# Fitting an antibody Fv to a bacterial GIY-YIG nuclease family protein

This site on a bacterial GIY-YIG nuclease family protein posed a problem of mixed chemistry. Glutamates and aspartates lay among hydrophobic side chains and accessible backbone groups, so a binder had to cover greasy surface while accommodating nearby charge.

Target sequence: MARAFYVYILASETRELYVGITNNLARRLVQHRDGTDPYRYVFRHATTRLVHVETAGEARDAIQREKQLKGWTRRRKLALIEETNPAWDDLTVAWRIL

Starting Fv: VH: QVQLVQSGAEVKKPGSSVKVSCKASGGSIRNFLISWVRQAPGQGLEWMGWILPILGITNYAQKFQGRVIITADESSNTAYMELNSLKSEDTAVYYCAKNASEESGGIIRLFLNHLEIWGQGTMVTVSS VL: DIVLTQTPLSLPVSLGDQASISCRSSQSLLASNGNTYLHWYLQKPGQSPKLLIYKVSNRASGVPDRFSGSGSGTDFTLKISRVEAEDLGVYFCSQRLRIYRATFGAGTKLELK

Structure prediction before any mutation:
Amino acid sequence: MARAFYVYILASETRELYVGITNNLARRLVQHRDGTDPYRYVFRHATTRLVHVETAGEARDAIQREKQLKGWTRRRKLALIEETNPAWDDLTVAWRIL
Amino acid sequence: QVQLVQSGAEVKKPGSSVKVSCKASGGSIRNFLISWVRQAPGQGLEWMGWILPILGITNYAQKFQGRVIITADESSNTAYMELNSLKSEDTAVYYCAKNASEESGGIIRLFLNHLEIWGQGTMVTVSS
Amino acid sequence: DIVLTQTPLSLPVSLGDQASISCRSSQSLLASNGNTYLHWYLQKPGQSPKLLIYKVSNRASGVPDRFSGSGSGTDFTLKISRVEAEDLGVYFCSQRLRIYRATFGAGTKLELK
Repeated sequence: MARAFYVYILASETRELYVGITNNLARRLVQHRDGTDPYRYVFRHATTRLVHVETAGEARDAIQREKQLKGWTRRRKLALIEETNPAWDDLTVAWRIL
Repeated sequence: QVQLVQSGAEVKKPGSSVKVSCKASGGSIRNFLISWVRQAPGQGLEWMGWILPILGITNYAQKFQGRVIITADESSNTAYMELNSLKSEDTAVYYCAKNASEESGGIIRLFLNHLEIWGQGTMVTVSS
Repeated sequence: DIVLTQTPLSLPVSLGDQASISCRSSQSLLASNGNTYLHWYLQKPGQSPKLLIYKVSNRASGVPDRFSGSGSGTDFTLKISRVEAEDLGVYFCSQRLRIYRATFGAGTKLELK
């Protein structure tokens, strides 16, 4: 069974970071944009970008990774993002996820 | 040891379409970022687009937007590039290539910065 | 778009020579994390390109240590300390500073005199 789970990081324009997990990235990103998500309230009036995505085949691995990332310092999370997305592209735009 | 094996050479008429296959071994294509790059005779490399099947996403270079379709079939472990409305300037060798990636602790991070494994190339000739 | 300019376009050599190939970028390829996203590929006659060097100076698996890369910012160099027959072909520099957006240099043909 080729299931996929996603650990992702959103960034505001001032690079405030939110770590999340989902099994349906497109739907979750729509929820963040439409304001139906409590996380959007925390970033009130800020544009958010998808700046990092990791995948896992097992929910357990994704959950453990999310907890790990939430425990990291900001500096360490920035380094992670820049390893795969050094220009801080909005992956929603670059990947045409709507 | 990942390998990519492409379909054979094709001769096409202007206005027709071509579909080149890229079969992966040594891993599941679902987890690969597969890029397509072409090389006209005596010229350099031109990036066309990519597919990342695990996320269900594609991206196309502006030049090819509307003419190229990149797909993947997990059951055959094969990616495809279809180029429509062929012109004589589309005569080229077409390559598929896998971007670098890293897996640790059940998590896959895609290192999207360089192409580490290339297919052998498929010559497509467009002539009347 | 980031333009990569390679010089020379043709480099005739004798076997055993040292060879040096230049690649210049229209923009800095240095990212804020300190990494520089400039790569080198070798395309031997009749073959597909193969990764040679990634992120300026890292040799890909199986690449002999006679190949070395250097440079920073916008100026990059690939050196071959002693050219062997299997090194003949076309060398391309490539960049992918922006995610999923790659460009390539026009290539440098390493060929016998």

Antibody residues carry HC (heavy chain) or LC (light chain), while residues without a chain label belong to the target. Numbering is sequential along each chain. Every structure and effect on binding was a computational prediction, not a measurement. Each design was compared with the parent sequence, the best found up to that point.

## The CDR3 loops

Relative to the starting Fv, HC G105L with HC R109A seemed to strongly disfavor complex formation in the model. HC Gly105 had grazed Asp61, and HC Arg109 had packed against Glu54 and Leu80, despite lying near Arg65. No reliable pose emerged, so added bulk and lost packing both remained possible causes.

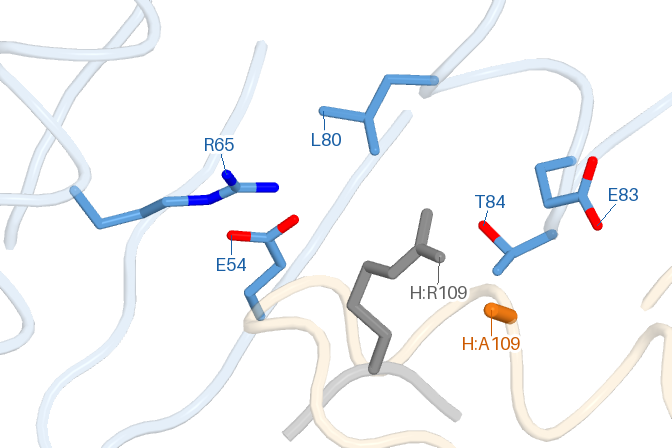
HC R109A laid onto the parent's pose near Glu54, Arg65 and Leu80, with the old side chain gray, the new one orange and target residues blue. Each close-up shows one of several predicted models, with close polar atoms joined by dashes; a bond that most other predictions lack is treated as absent in the text.

With HC G105N, HC G106K and LC R98S, the Fv was predicted to bind more loosely. HC Asn105 found no steady partner, while HC Lys106 rested on Asp61. LC Ser98 hydrogen-bonded to Asp89 but gave up arginine's salt bridge there and its packing on Ala87, a possible cost.

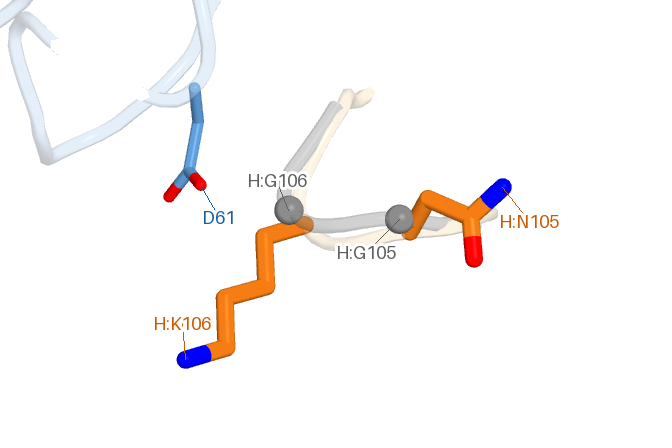
HC G105N and G106K beside Asp61.

There was reason to expect that LC R98Y with LC I99M would make binding neither stronger nor weaker. LC Tyr98 kept the Ala87 packing without the salt bridge. LC Met99 preserved isoleucine's backbone hydrogen bond to Asp89 and its Leu91 contact, and reached Asn85 and Trp95, perhaps compensating.

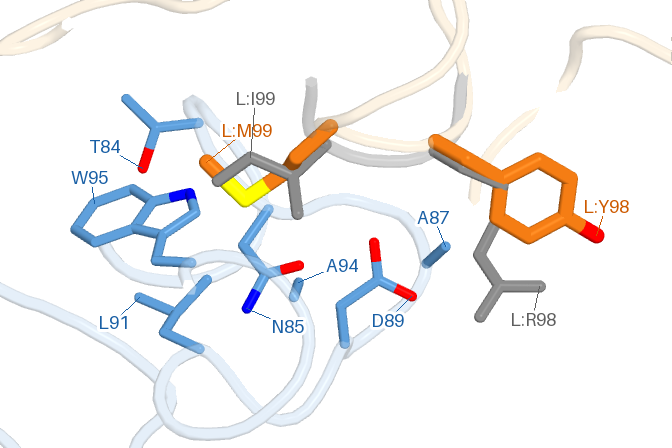
LC R98Y and I99M near Ala87, Asp89, Leu91 and Trp95.

HC I107E with LC Y100L appeared to make the modelled complex far less favorable. HC Ile107 had packed against Glu54, Asp61 and Arg65, whereas LC Tyr100 had only brushed Ala94. A carboxylate beside those acids was a plausible liability, but no dependable pose was available to show it.

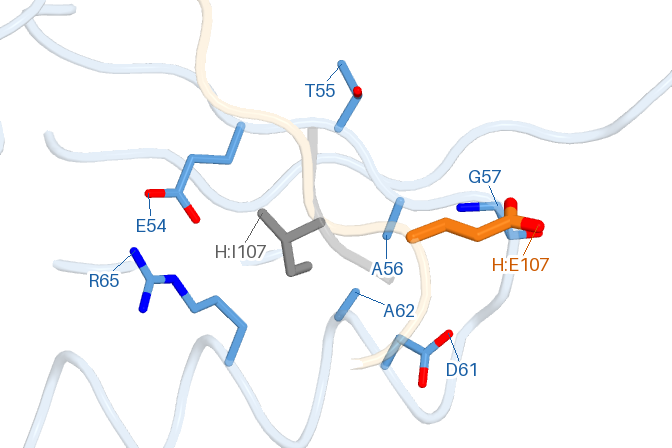
HC I107E near Glu54, Asp61 and Arg65.

The design carrying HC L112H and LC L97V was predicted to bind more tightly and became the parent sequence. HC His112 lightly touched Thr84, where leucine had lacked a steady contact, and LC Val97 exchanged leucine's packing on Pro86 for glancing contacts with Pro86 and Ala87. These changes did not explain the gain.

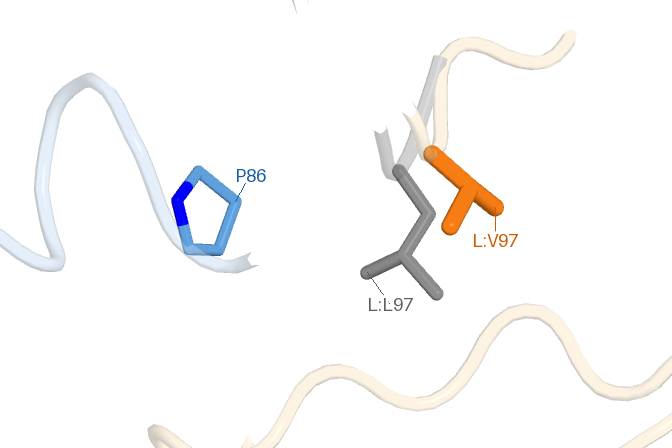
LC L97V beside Pro86.

## The Trp95 patch and the Asp61 edge

HC I57T with LC I99D was expected to weaken binding. HC Thr57 retained isoleucine's contact with Trp95 and added a hydrogen bond to its backbone. LC Asp99, however, lost the backbone bond to Asp89 and the packing on Leu91 and Trp95, and its charge probably repelled Asp89.

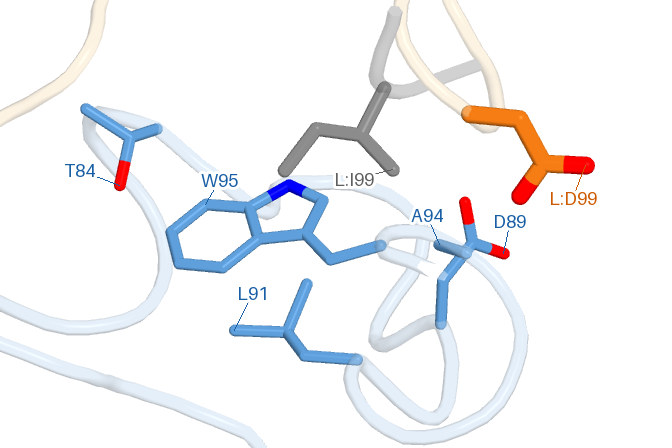
LC I99D near Asp89, Leu91, Ala94 and Trp95.

Relative to the parent sequence, HC W50F with LC I99D seemed to disfavor the computed complex. HC Phe50 packed on Trp95, as tryptophan had. LC Asp99 kept the backbone bond this time, but again traded hydrophobic packing for like charge near Asp89, making it the likelier cause.

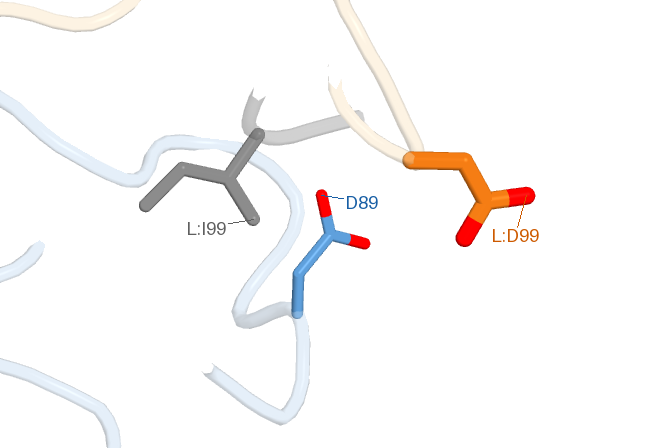
LC I99D beside Asp89, with the parent laid onto the new pose.

With HC G106Y alone, predicted binding was much looser. Glycine had skimmed Thr55, Ala56, Gly57 and Asp61, and the tyrosine design yielded no trustworthy pose. The loop may have needed glycine's small size or its backbone freedom.

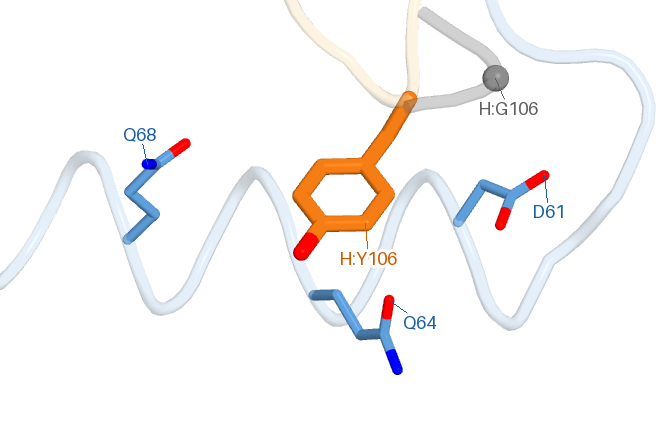
HC G106Y near Asp61, Gln64 and Gln68.

HC L55I was expected to leave binding about as strong as before. Both isomers packed on Tyr6 and Trp95, suggesting that these rings accepted either branching pattern in a hydrophobic partner.

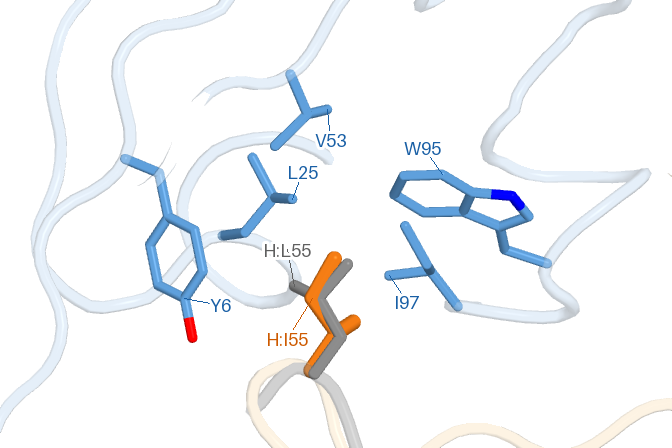
HC L55I near Tyr6 and Trp95.

HC I57T on its own seemed to favor complex formation in the model, and was carried forward. Threonine exchanged packing on Trp95 for a hydrogen bond to its backbone and contact with Arg96, while HC Leu52 reached Trp95 and HC Leu55 reached Leu25 and Ile97. A small hydroxyl-bearing side chain apparently suited this edge. The result also implicated LC I99D in the earlier pairing.

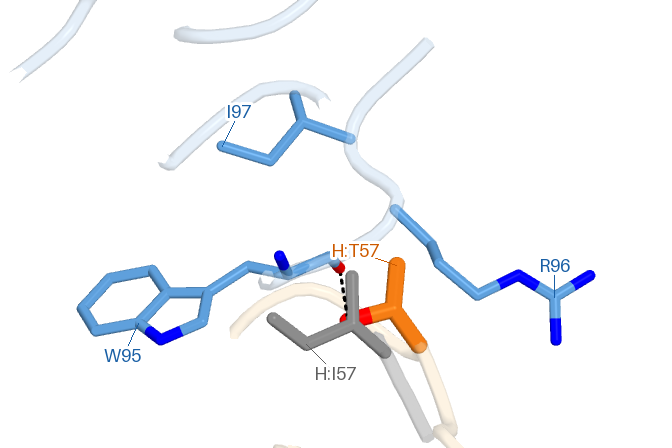
HC I57T beside Trp95, Arg96 and Ile97.

## The light-chain loops and the rim

With HC F111L, LC N33D and LC Y100P, the Fv was predicted to bind much like the parent sequence. HC Leu111 loosened its hold on Glu83 and Thr84, LC Pro100 on Ala94, and LC Asp33 brought like charge near Glu82 while hydrogen-bonding to it. New packing by HC Arg109 on His52 and Thr84 may have offset this.

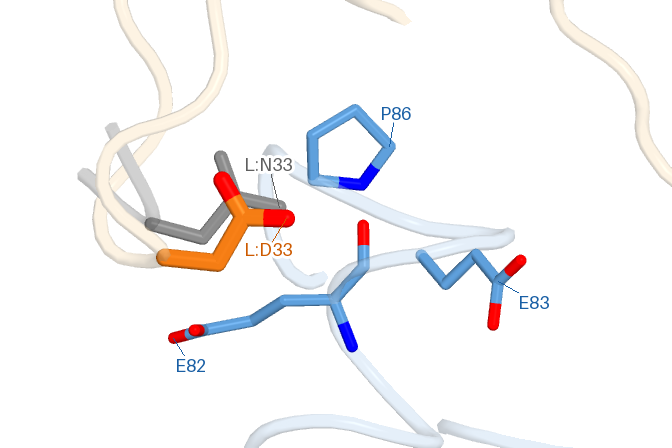
LC N33D near Glu82, Glu83 and Pro86.

There was reason to expect much weaker binding from HC I54V, HC T58Y and LC I99Y. HC Val54 no longer packed on Ala4, HC Tyr58 lost the backbone bond to Arg96, and LC Tyr99 lost the one to Asp89. HC Asn59 also released the backbone of Ala94. The larger rings may have displaced both loops.

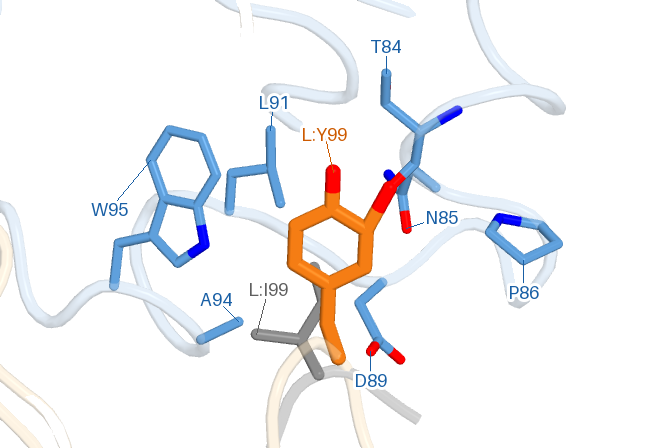
LC I99Y near Asp89, Leu91, Ala94 and Trp95.

HC R30D, LC I99M and LC Y100S together seemed to leave the modelled complex about as favorable. HC Asp30 gave up arginine's hydrogen bond to the Ala2 backbone, and LC Ser100 let go of Ala94. LC Met99 kept its Asp89 backbone bond and packed on Asn85, Leu91 and Ala94, again suggesting that a flexible hydrophobe fitted.

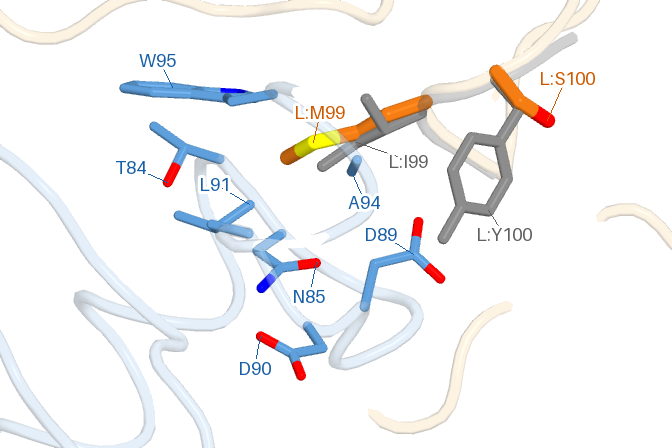
LC I99M and Y100S near Asn85, Asp89, Leu91 and Ala94.

The design with HC R30E, HC T57M and LC I99N was predicted to bind far more loosely. HC Glu30 lost Ala2, HC Met57 packed on Trp95 without threonine's hydrogen bond, and LC Asn99 kept its backbone bond but no packing. The LC Tyr37 bond to Glu82 and the LC Arg98 salt bridge also vanished, so no single cause stood out.

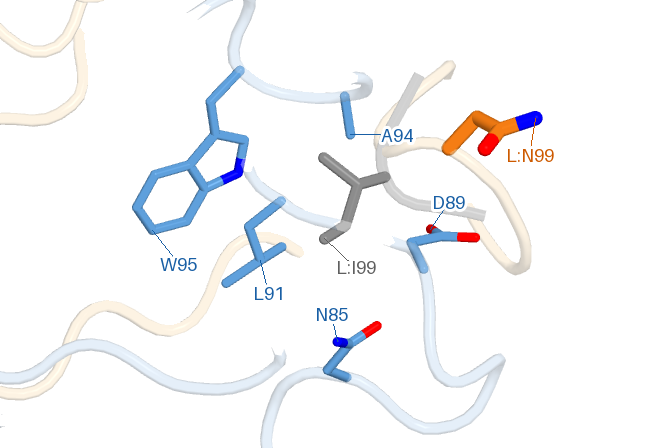
LC I99N near Asp89, Leu91 and Ala94.

## HC CDR3 and its neighbors

HC I107L, HC H112M and HC N113K were expected to weaken binding greatly. HC Leu107 only grazed Glu54 and Thr55, giving up isoleucine's packing on Glu54, Asp61 and Arg65. HC Met112 and HC Lys113 replaced residues that had scarcely touched the target, and did no more themselves. Together with the glutamate design, this hinted that isoleucine's shape mattered.

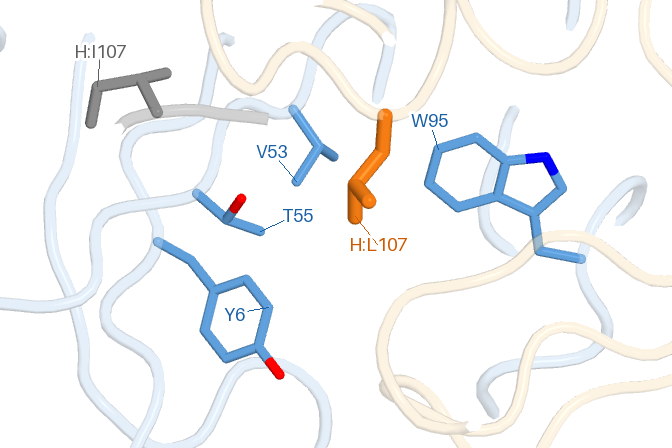
HC I107L with Tyr6, Val53, Thr55 and Trp95, the parent laid onto the new pose.

HC W50F, HC L110F and HC N113D appeared to favor the computed complex, and all three entered the parent sequence. HC Phe50 packed on Trp95, which tryptophan had only brushed in the preceding parent. HC Phe110 touched Thr55 and Thr84 lightly, and HC Asp113 had no steady partner. HC Thr57 shifted from Arg96 to Trp95 and Ile97. Better packing around Trp95 was plausible, though no mutation was isolated.

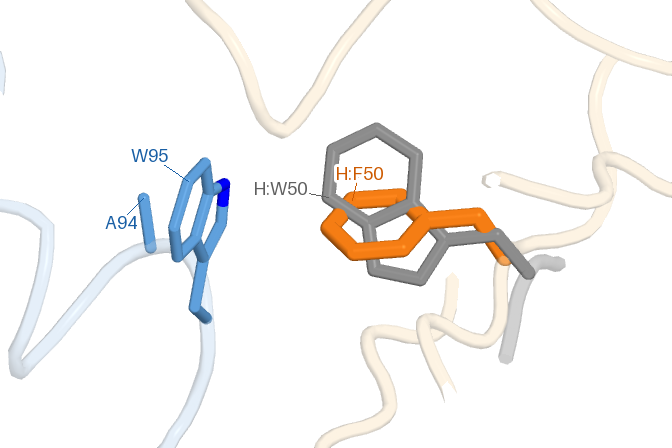
HC W50F beside Ala94 and Trp95.

With HC G106R, HC H112L and LC R98N, predicted binding was looser. HC Arg106 formed a salt bridge with Asp61 and HC Leu112 reached Trp95, but LC Asn98 lost arginine's salt bridge and packing at Asp89, and barely met Ala87. Those losses, or the removal of glycine, evidently outweighed the new contacts.

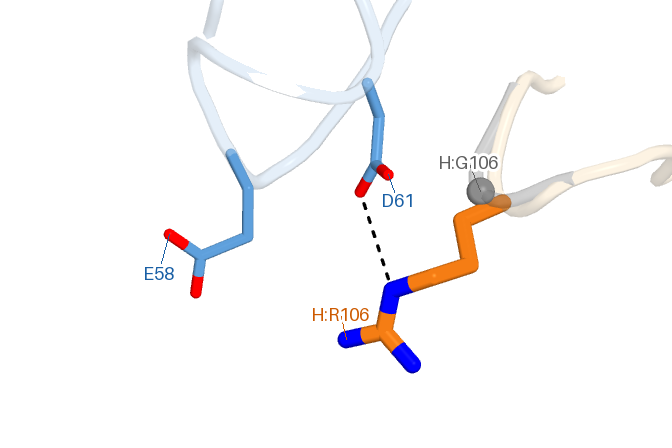
HC G106R near Glu58 and Asp61.

HC F50T, LC Y37R and LC R98F were expected to make binding neither stronger nor weaker. HC Thr50 still packed on Trp95, and LC Arg37 hydrogen-bonded to the backbone of Glu83 instead of Glu82. LC Phe98, like tyrosine earlier, kept the Ala87 packing without a salt bridge, suggesting that the charge was replaceable.

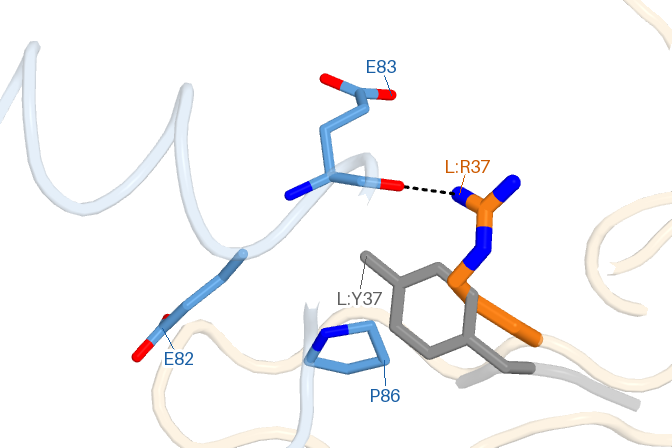
LC Y37R near Glu82, Glu83 and Pro86.

## What the target wanted

The best design combined HC W50F, I57T, L110F, L112H and N113D with LC L97V. It had a confidently modelled interface and was predicted to bind far better than the starting Fv.

Final Fv: VH: QVQLVQSGAEVKKPGSSVKVSCKASGGSIRNFLISWVRQAPGQGLEWMGFILPILGTTNYAQKFQGRVIITADESSNTAYMELNSLKSEDTAVYYCAKNASEESGGIIRFFHDHLEIWGQGTMVTVSS VL: DIVLTQTPLSLPVSLGDQASISCRSSQSLLASNGNTYLHWYLQKPGQSPKLLIYKVSNRASGVPDRFSGSGSGTDFTLKISRVEAEDLGVYFCSQRVRIYRATFGAGTKLELK

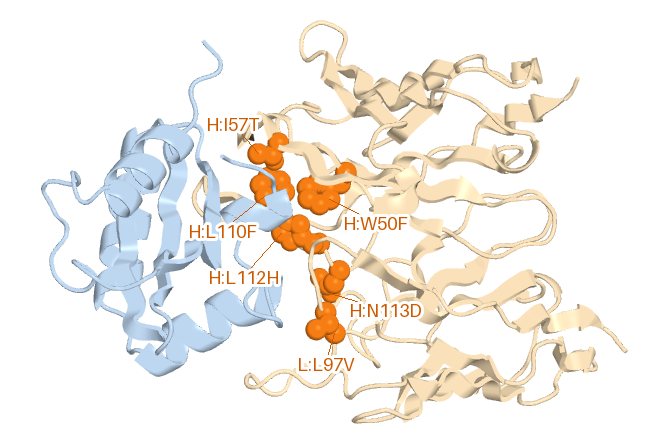
The final complex, with the target pale blue, the Fv pale orange and mutated side chains as orange spheres.

The predictions favored a largely hydrophobic cover for Trp95 and Tyr6, built from HC Phe50, HC Leu52, HC Ile54 and leucine or isoleucine at HC 55. At its edge they preferred HC Thr57, the only gain traced to one mutation, although its hydrogen bond did not persist in the final model.

In HC CDR3, they favored keeping HC Gly106, HC Ile107 against Glu54, Asp61 and Arg65, and HC Arg109, which finally paired with Glu83. HC Ile108 bonded backbone to backbone with Thr55. On the light chain, LC Ser32, LC Asn33 and LC Tyr37 supplied hydrogen bonds around Glu82. The better-faring designs had arginine or an aromatic ring at LC 98 to cover Ala87, and isoleucine or methionine at LC 99, its backbone bonded to Asp89.

The predictions argued against aspartate at LC 99 and bulk at HC 106, even when it brought a salt bridge. With less certainty, because other mutations came along, they also disfavored replacing HC Ile107, small polar residues at LC 98, and asparagine or tyrosine at LC 99.